# Mutating an antibody Fv against a Salmonella tail fiber assembly protein

The target is a tail fiber assembly protein from Salmonella enterica, or possibly one domain of it.

Target sequence: MSYHHGMPFDPQNTDVKETDQFGRKYATRYCTGTGQRDVFPSPIHATEAARIKAQEISVAVSQIVIVQTRLLTSPKDTELNKYLEDWRRYLLEMYDINPANAPQQVGLWPKKPTEV

The binder is an antibody Fv, starting from: VH: EVQLVESGGGLVQPGGSLRLSCAASGFTSTSAYMHWVRQSPGKGLEWVARIYLSYGYIRYADSVKGRFTISADTSKNTAYLQMNSLRAEDTAIYYCSRQEINQGRGLLYWGQGTLVTVSS VL: DIQMTQSPILLSASVGDRVTITCRASQDVDYYLAWYQQRTNGSPRLLIYSAGYLASGVPSRFSGSRSGTDFTLTISSLQPEDIADYYCQQTDSSPWTFGAGTKVEIK

Computed backbone of the complex, before any changes:
């Protein structure tokens, strides 16, 4: 096989379903030449980009409130304060997404914080 | 057409200071990070710092924290790296690079680099 | 910090050869992996983002793939202008760490 992601996409060969970081479903493909399984997310177009932006701003606001509330009993927890700042950064990154010019590939969008 | 140009590199003694500049032209938005990345024969490419131009969110590599300060003047389209308490291991070519929020998570635009040599 | 282990350090190949460079992350980075090319006396140039997507203007002979924490950059038919150093970079979590690089040369 010359294409490194393996064979051409075959939706009937993808019984295993995965979702991307925004909850969108997409197919995976199995590359028989390398034994690899690639994630192949569908493009994000302008209408869906606007929906995702609004969804993720709401998620970030909720997480900020939750982490602020957790900090009431642990105000000097350095890891939790870093997590709060990461959610605030994520909120503003998402706010700066312009749906008309947003990246179409999910991997190019801002990444949600993870608690360490 | 867009361009990044670094300047301010040179020879400095250990413990000394230098200020690097990254002049940007052709960009129309502040929805971007400016990054400093350095390259040396011993350590290869090493991320140093970033600043979010619109909001001023800053991160540093641990190796430079407390010694280096990143800043930006968006009215002059210029980012800066103030380097204090320089050590021999800070010797490198310093690149600035721009990451557009609406273009993804890659370092898409790079300057030509400026050489910093820390030697007695 | 996430360590990125590149191999080989040096790769000698002939024009027309299929070339594969590997990069392993010390922990899961999903598909947040970029590849850069750097020619002699040049600045890094973004080739691949999100493990497998070509940056604008990059020739189609370049491709990338992922299996877990193992990533590959492939040049399907090496050209003389592909003589360069190649670096991977994880873009999952700060700090965005680079691999040590792979030098590609014509033997």
């Amino acid at each position: 096989m010359s294409y490194h992601h393996g064979m051409p996409f075959d939706p009937q060969n993808t019984d295993v379903k995965e979702t991307d970081q925004f909850g969108r479903k997409y197919a995976t493909r199995y590359c028989t030449g390398t034994g690899q399984r690639d994630v192949f997310p569908s493009p994000i177009h302008a209408t869906e980009a606007a929906r995702i932006k609004a969804q993720e701003i709401s998620v970030a606001v909720s997480q900020i409130v939750i982490v602020q509330t957790r900090l009431l009993t642990s105000p000097k927890d350095t890891e939790l304060n870093k997590y709060l700042e990461d959610w605030r950064r994520y909120l503003l990154e998402m706010y700066d997404i312009n749906p008309a010019n947003a990246p179409q590939q999910v991997g190019l969008w801002p990444k949600k914080p993870t608690e360490v | 057409e867009v361009q990044l140009v670094e300047s301010g590199g040179g020879l400095v003694q250990p413990g000394g200071s230098l200020r690097l500049s990254c002049a940007a032209s052709g960009f129309t938005s502040t929805s971007a990070y400016m990054h400093w990345v350095r390259q040396s024969p011993g350590k290869g490419l090493e991320w140093v710092a970033r600043i979010y131009l619109s909001y001023g969110y800053i991160r540093y590599a641990d190796s430079v924290k407390g010694r280096f300060t990143i800043s930006a003047d968006t009215s002059k389209n210029t980012a800066y790296l103030q380097m204090n308490s320089l050590r021999a291991e800070d010797t490198a070519i310093y690149y600035c690079s721009r990451q557009e929020i609406n273009q993804g998570r890659g370092l898409l635009y790079w300057g030509q680099g400026t050489l910093v040599t820390v030697s007695s | 910090d996430i360590q990125m282990t590149q191999s080989p350090i040096l790769l000698s190949a002939s024009v027309g050869d299929r070339v594969t460079i590997t990069c392993r992350a010390s922990q899961d980075v999903d598909y947040y992996l970029a590849w850069y090319q750097q020619r002699t006396n040049g600045s890094p140039r973004l080739l691949i983002y999100s493990a497998g997507y070509l940056a604008s203007g990059v020739p189609s002979r370049f491709s990338g793939s992922r299996s877990g924490t193992d990533f590959t950059l492939t040049i399907s038919s090496l050209q003389p202008e592909d003589i360069a150093d190649y670096y991977c970079q994880q873009t999952d979590s700060s700090p965005w760490t680079f691999g040590a690089g792979t030098k590609v040369e014509i033997k």

The site centres on a helical face bearing Asp86, Arg89, Leu92, Glu93 and Asp96, and continues along the chain through Leu108 to Lys111. The heavy chain covers the helix, while the light chain lies mainly along the later stretch.

Antibody residues carry the prefix H: or L:, and target residues have none. Numbering is sequential along each chain. Every round starts from the parent, the best design so far. All structures and binding effects here come from computation, not measurement.

## Round 1: H:p.Ala32Gly, H:p.Tyr57Asp, H:p.Ile101Pro, L:p.Tyr31Phe

In silico, these mutations should sharply lower affinity. The variant cannot be placed reliably, so only the parent's contacts guide us. There, H:Tyr57 rests on Leu92, H:Ile101 on Glu93, Asp96 and Ile97, and L:Tyr31 on Val106 and Gly107, while H:Ala32 has no lasting contact. Aspartate is a poor partner for leucine, and proline may distort CDR-H3, but the causes cannot be separated.

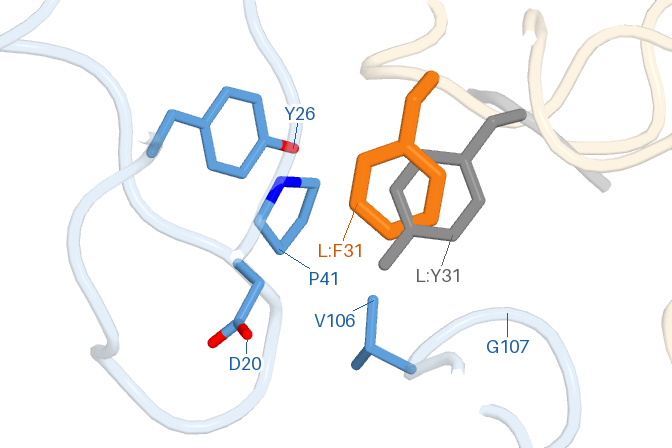
L:p.Tyr31Phe near Tyr26, Val106 and Gly107, with the old side chain gray, the new one orange and target residues blue. Throughout, dashed lines are the polar contacts of just the one model drawn; only those that persist from model to model count as bonds in the text.

## Round 2: H:p.Arg50Leu, H:p.Ser54Asp, H:p.Tyr57Glu, L:p.Tyr53Asn

For binding, this set is predicted to be strongly detrimental, and its binding mode is unresolved. Removing H:Arg50 should relieve repulsion with Arg89. However, position H:54 grazes Asp96, so an aspartate there may create fresh repulsion, and the rings against Leu92 (H:Tyr57) and Gln105 (L:Tyr53) both disappear.

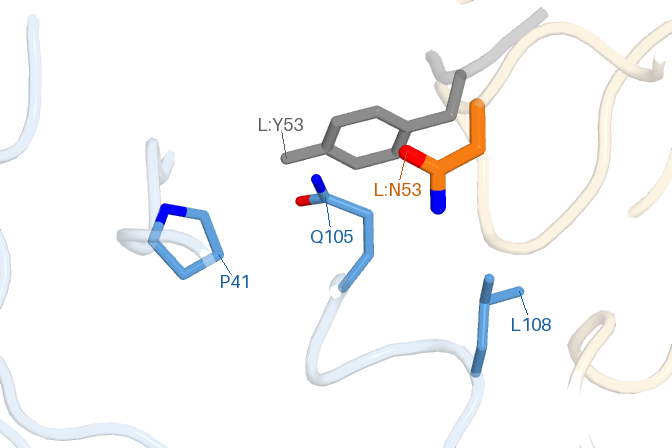
L:p.Tyr53Asn near Pro41, Gln105 and Leu108, with the variant laid onto the parent's pose.

## Round 3: H:p.Tyr52Ala, H:p.Arg59Ser, H:p.Arg105Thr, L:p.Tyr32Leu

Modelled binding goes down steeply with these mutations, leaving no dependable geometry. In the parent, H:Tyr52 lies on Glu93 and hydrogen-bonds to Asp96, and H:Arg59 forms a salt bridge with Asp86. H:Arg105 meets Leu108 and Lys111, and L:Tyr32 covers Gly107. Shorter side chains probably cannot reach several of these partners.

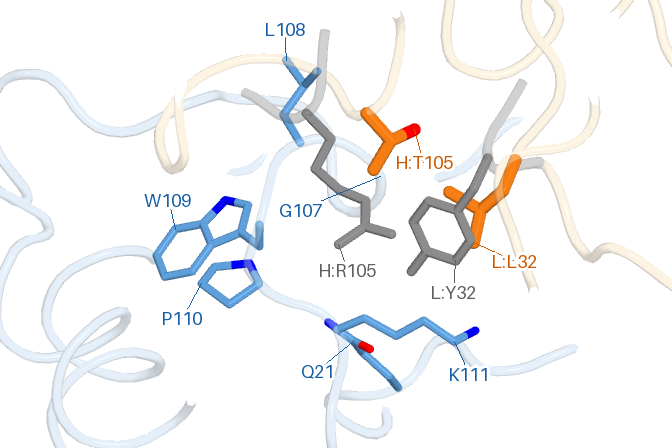
H:p.Arg105Thr and L:p.Tyr32Leu beside Gly107, Leu108 and Lys111.

## Round 4: H:p.Tyr55Val, H:p.Asn102Phe, L:p.Tyr49Phe, L:p.Tyr53Val

Carrying these mutations, the Fv is expected to attach far less firmly. In a shifted pose, H:Val55 keeps Leu92 but loses Asp96. H:Phe102 lies against Ile97, Ala102 and Pro103, yet lacks the amide that bonded to the backbone of Asp96 and Asn98. L:Phe49 retains Leu108, whereas L:Val53 lets go of Gln105.

H:Ser31 also releases Asp96, and a new bond to that residue from H:Ser54 apparently does not compensate. This suggests that nonpolar contact is a poor substitute for the hydrogen bonds here.

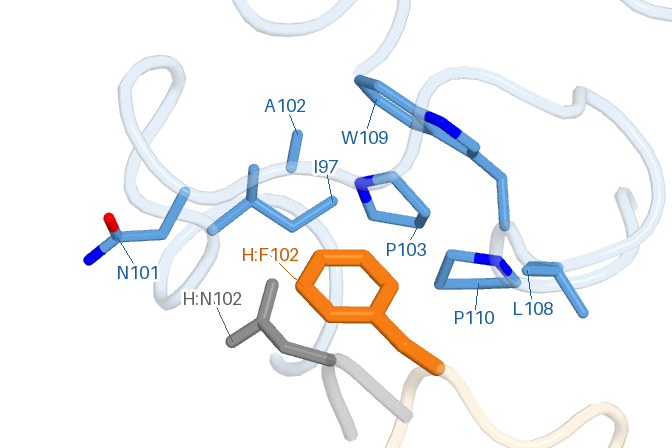
H:p.Asn102Phe near Ile97, Ala102 and Pro103, with the parent laid onto the new pose.

## Round 5: H:p.Ser31Leu, H:p.Tyr55Thr, H:p.Gly104Val, L:p.Tyr31Asn

Predicted binding strength is far below the parent's, and the orientation is uncertain. H:Ser31 and H:Tyr55 both hydrogen-bond to Asp96; leucine has no hydroxyl, and threonine's is probably out of reach. Valine adds bulk where H:Gly104 skims Pro103 and Leu108, and asparagine removes the ring over Val106 and Gly107.

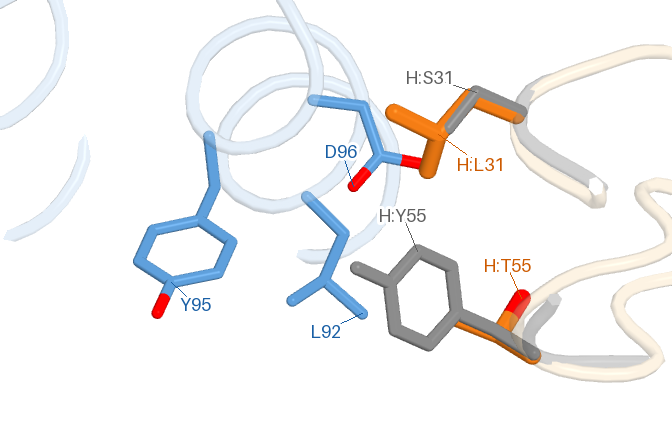
H:p.Tyr55Thr and H:p.Ser31Leu near Leu92, Tyr95 and Asp96, with the variant laid onto the parent's pose.

## Round 6: H:p.Ile58Thr, H:p.Asn102Lys, L:p.Tyr31Phe, L:p.Thr91Ile

The calculation places this variant far below the parent, without settling on a complex. H:Ile58 and L:Thr91 have no persistent target contacts, and phenylalanine preserves the ring at L:31. The clearest chemical loss is H:Asn102, whose backbone hydrogen bonds a long, flexible lysine is unlikely to reproduce.

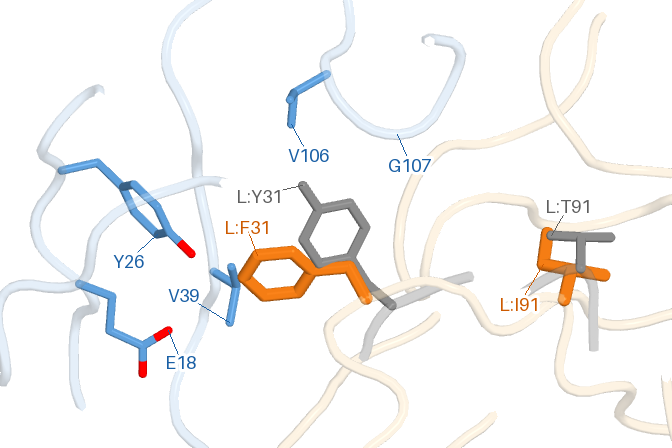
L:p.Tyr31Phe and L:p.Thr91Ile, with Tyr26, Val39, Val106 and Gly107 drawn.

## Round 7: L:p.Thr91Ile

In silico, L:p.Thr91Ile alone should raise affinity, and this variant becomes the parent. Neither side chain at this CDR-L3 position holds the target, and H:Arg105 actually loses its contact with Lys111. The contacts do not explain the gain; an indirect effect on loop conformation is possible.

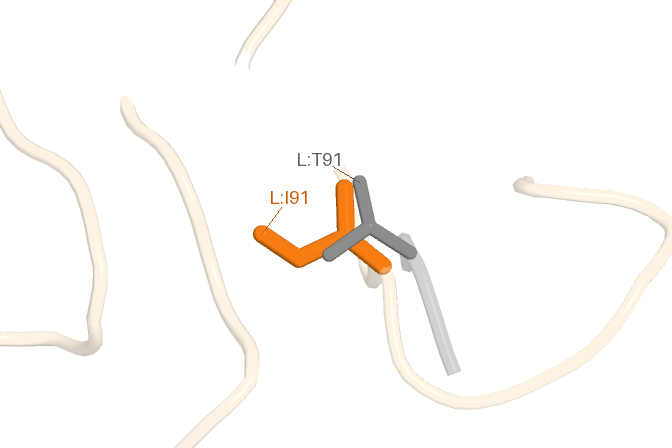
L:p.Thr91Ile, with no target residue close enough to be drawn.

## Round 8: H:p.Tyr33Gln, H:p.Tyr55Phe, H:p.Tyr57Ser, H:p.Arg105Lys

These mutations are computed to be highly detrimental to binding, and no trustworthy complex emerges. H:Tyr33 hydrogen-bonds to Glu93, H:Tyr55 to Asp96, and H:Tyr57 now spreads across Glu85, Arg88, Arg89 and Leu92. Losing all three tyrosines plausibly loosens the grip on the helix. Lysine keeps the charge at H:105, beside Leu108, but changes its shape.

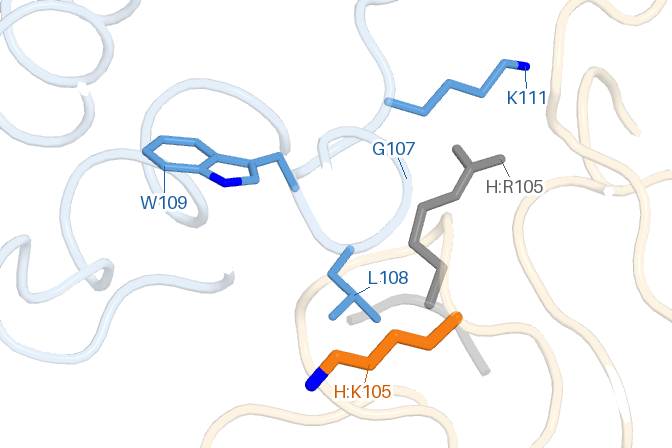
H:p.Arg105Lys near Gly107, Leu108, Trp109 and Lys111.

## Round 9: H:p.Ser54Gly, L:p.Tyr31Gln, L:p.Tyr53His, L:p.Asp92Glu

With this set, predicted binding falls a long way, and the placement is unreliable. In the current parent, L:Tyr31 lies on Val39 and Phe40 and bonds to the Val39 backbone, while L:Tyr53 meets Gln105. Both replacements offer less nonpolar surface. Glutamate lengthens the residue that forms a salt bridge with Lys111, and glycine at H:54, beside Asp96, may loosen CDR-H2.

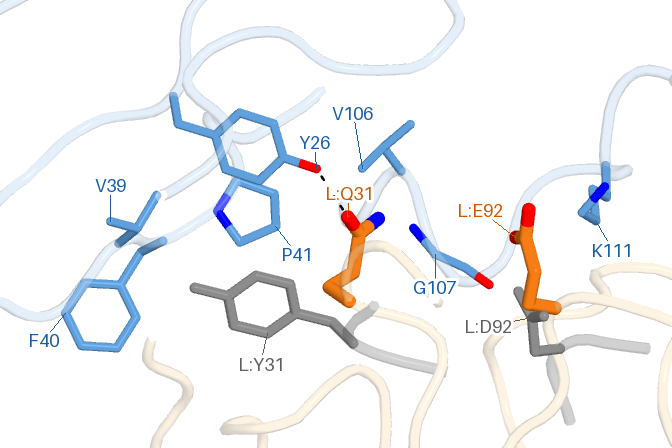
L:p.Tyr31Gln and L:p.Asp92Glu, with Val39, Phe40 and Lys111 drawn.

## Round 10: H:p.Arg50Gly, H:p.Tyr55Phe, H:p.Arg105Tyr, L:p.Tyr53Arg

With these mutations, the modelled Fv attaches much less firmly, and in a different orientation. H:Phe55 leaves Leu92 and lies along Asp96, Ile97 and Asn98 without its hydrogen bond. H:Tyr105 abandons Leu108 and only brushes Pro43 and Gln105, and L:Arg53 moves from Gln105 to Phe40. H:Gly50 removes the like charge near Arg89, but any benefit is hidden.

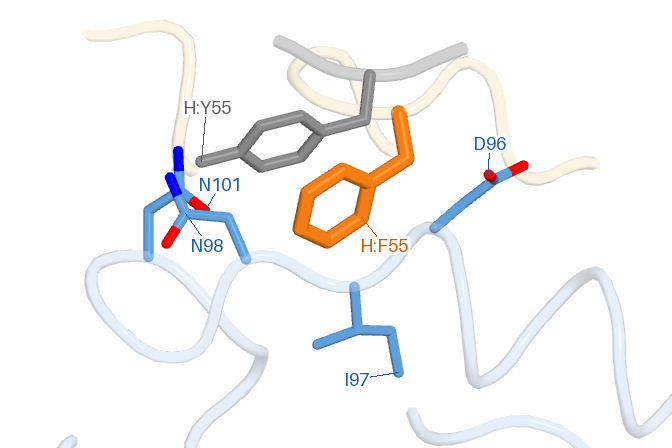
H:p.Tyr55Phe near Asp96, Ile97 and Asn98, with the parent laid onto the new pose.

## Round 11: H:p.Ser54Arg, H:p.Tyr55Lys, H:p.Arg59Lys, L:p.Tyr53Asn

Computed binding strength is much lower than the parent's, with no well-defined arrangement. Positive charges beside Asp96 look attractive, but H:Lys55 gives up a ring that covers Leu92 while presenting a hydroxyl to the aspartate. Lysine at H:59 may reach Asp86 less well than arginine, and L:53 again loses its ring against Gln105.

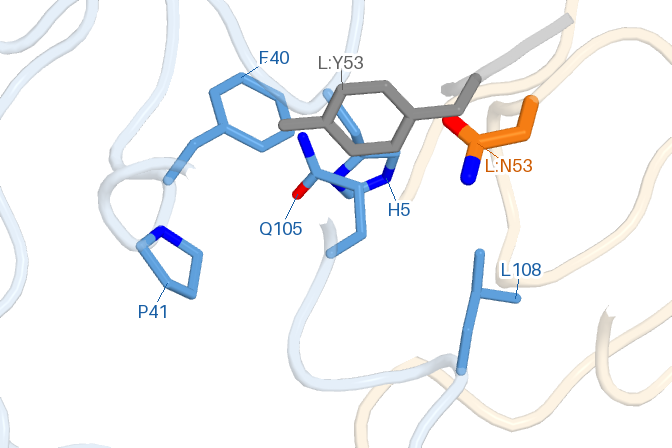
L:p.Tyr53Asn near His5, Phe40, Gln105 and Leu108.

## Round 12: H:p.Ile58Thr, H:p.Gln103Gly, L:p.Tyr31Phe, L:p.Tyr32Lys

Prediction places this variant above the parent, and all four mutations are carried forward. The pose adjusts. H:Gln103 only grazed Pro103 and Leu108, whereas glycine makes a main-chain hydrogen bond with Asn101, perhaps thanks to its conformational freedom. L:Phe31 gives up Val39 and sits among Phe40, Pro41, Val106 and Gly107, a largely nonpolar patch. L:Lys32 keeps Gly107, and H:Thr58 remains out of contact.

Elsewhere, L:Ser93 gains a bond to Lys111, while H:Tyr52 loses Leu92 and H:Ile101 loses Asp96. No single mutation can take the credit. Still, three of round 6's mutations now sit in an improved design, which points to H:p.Asn102Lys as the likely liability there.

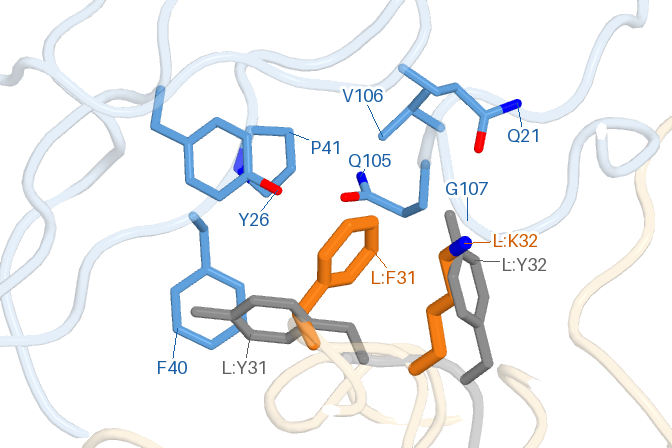
L:p.Tyr31Phe and L:p.Tyr32Lys near Phe40, Pro41, Val106 and Gly107.

## Round 13: H:p.Ser54His, H:p.Tyr55Lys, H:p.Asn102His, L:p.Phe31Ile

In silico, this combination should greatly lower affinity, and its docking is ambiguous. It replaces two hydrogen-bonding partners of Asp96, H:Tyr55 and H:Asn102, and adds bulk beside it at H:54. Histidine can form hydrogen bonds, but probably not with asparagine's geometry. Isoleucine also removes the flat ring from the Phe40 and Pro41 patch.

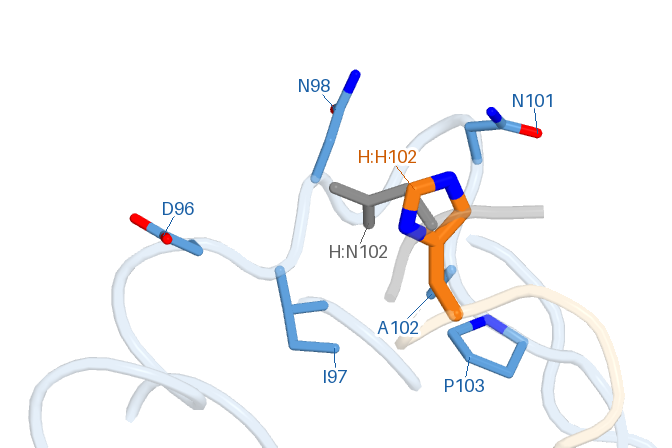
H:p.Asn102His near Asp96, Ile97, Asn98 and Asn101, with the variant laid onto the parent's pose.

## Round 14: L:p.Gly52Ser

For predicted binding, L:p.Gly52Ser is roughly neutral, so the parent stays. The glycine only skims Phe40 and the serine makes no lasting contact, consistent with a peripheral position in CDR-L2.

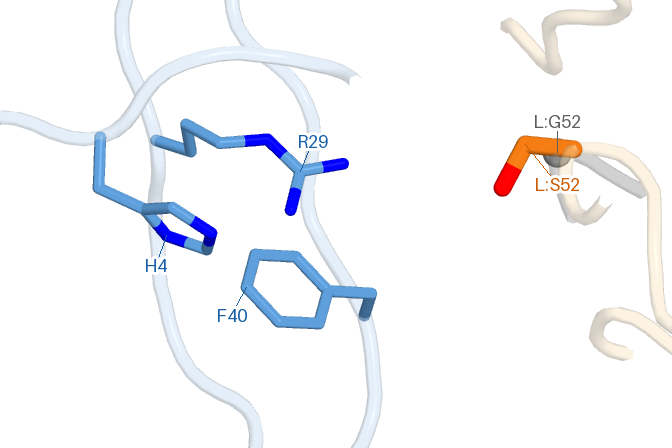
L:p.Gly52Ser near His4, Arg29 and Phe40.

## Round 15: H:p.Ser31Gly, H:p.Tyr52Val, H:p.Tyr57Ala, H:p.Gly103Arg

Expected binding drops steeply with these mutations, and the complex is poorly determined. The hydroxyls that H:Ser31 and H:Tyr52 offer Asp96 both go, as does the H:Tyr57 ring over Arg89 and Leu92. Arginine could also disfavor the backbone conformation through which H:Gly103 reaches Asn101.

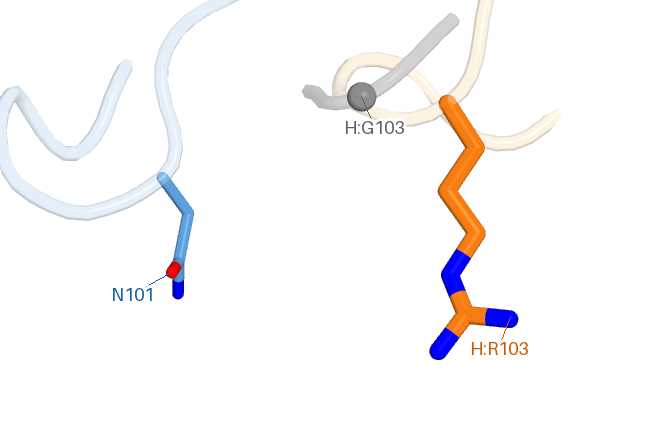
H:p.Gly103Arg beside Asn101.

## Round 16: H:p.Tyr33Phe, H:p.Tyr55Leu, H:p.Tyr57Asn, L:p.Ser50Ile

Carrying this set, the Fv is predicted to hold far less firmly. In a displaced pose, H:Phe33 loses the hydrogen bond to Glu93 and hardly reaches it. H:Leu55 keeps Leu92 but not Asp96, just as valine did, and H:Asn57 leaves Arg89 and Leu92. L:Ile50 meets Leu108 instead of Gln105.

The bonds from H:Ser31 to Asp96 and L:Ser93 to Lys111 also break. A new salt bridge between L:Asp28 and Lys17 seems insufficient to offset these losses.

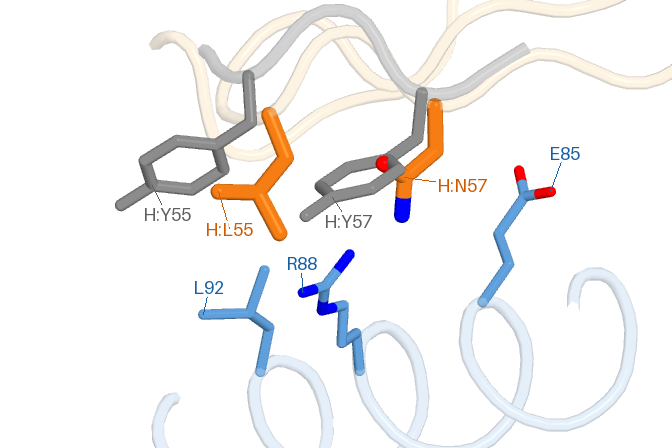
H:p.Tyr55Leu and H:p.Tyr57Asn near Glu85, Arg88 and Leu92, with the parent laid onto the new pose.

## Round 17: H:p.Gln99His, H:p.Gly106Leu, L:p.Val29Ile, L:p.Ser94Glu

Modelled binding strength is higher than the parent's, and all four mutations are kept. H:Gly106 scarcely reaches Leu108, whereas leucine settles against it in a natural hydrophobic pairing. The other three positions have no stable target contact before or after.

As the pose moves, Arg89 gains a hydrogen bond from H:Tyr33 and contacts with H:Arg50 and H:Tyr52. H:Tyr52 no longer lies against Asp96, though their hydrogen bond survives, and H:Gly103 loses its bond to Asn101. The leucine is the most direct explanation for the gain, but it is not tested alone.

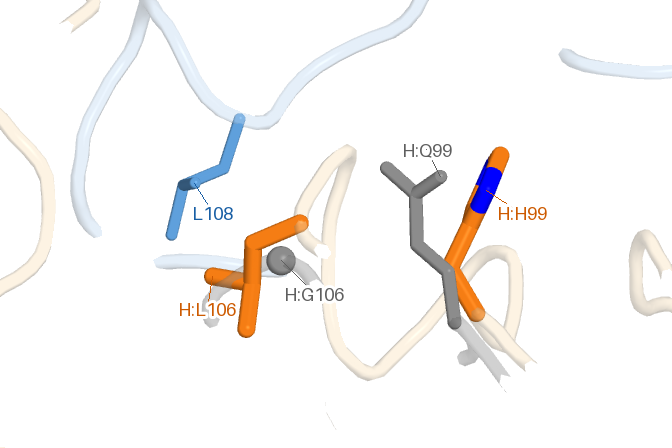
H:p.Gly106Leu and H:p.Gln99His, with Leu108 drawn.

## The resulting Fv

The best design combines the mutations of rounds 7, 12 and 17. It is predicted to bind far better than the starting Fv, with a confidently modelled interface.

Its sequence is: VH: EVQLVESGGGLVQPGGSLRLSCAASGFTSTSAYMHWVRQSPGKGLEWVARIYLSYGYTRYADSVKGRFTISADTSKNTAYLQMNSLRAEDTAIYYCSRHEINGGRLLLYWGQGTLVTVSS VL: DIQMTQSPILLSASVGDRVTITCRASQDIDFKLAWYQQRTNGSPRLLIYSAGYLASGVPSRFSGSRSGTDFTLTISSLQPEDIADYYCQQIDSEPWTFGAGTKVEIK

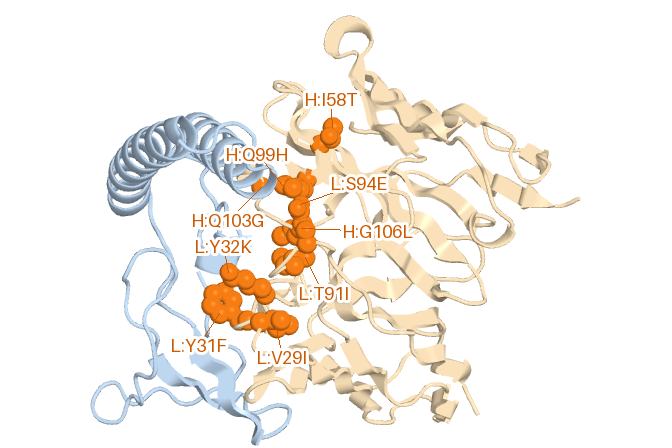
The whole final complex, with the target pale blue, the binder pale orange and side chains that differ from the start as orange spheres.

## What this target wants

On the helix, the predictions favor side chains that combine surface contact with hydrogen bonding. Asp96 takes bonds from H:Ser31, H:Tyr52 and H:Tyr55, while H:Tyr33 engages Arg89 and Glu93. H:Tyr57 covers Leu92, H:Ile101 covers Ile97, H:Arg59 pairs with Asp86, and the amide of H:Asn102 holds the backbone of Asp96 and Asn98.

Beyond the helix, they favor nonpolar contact, with H:Leu106, L:Tyr49 and H:Arg105 around Leu108 and aromatic rings at L:31 and L:53. L:Asp92 and L:Ser93 supply polar partners for Lys111. Isoleucine at L:91, which acts indirectly, is the only gain isolated by a single mutation.

The predictions argue against replacing the heavy-chain tyrosines, H:Asn102 or L:Tyr53, even with similar residues or apparently complementary charges. Every variant that does so fares far worse, although each carries several mutations, so the individual costs are unknown. The computed gains come from leaving that core intact and adjusting the residues around it.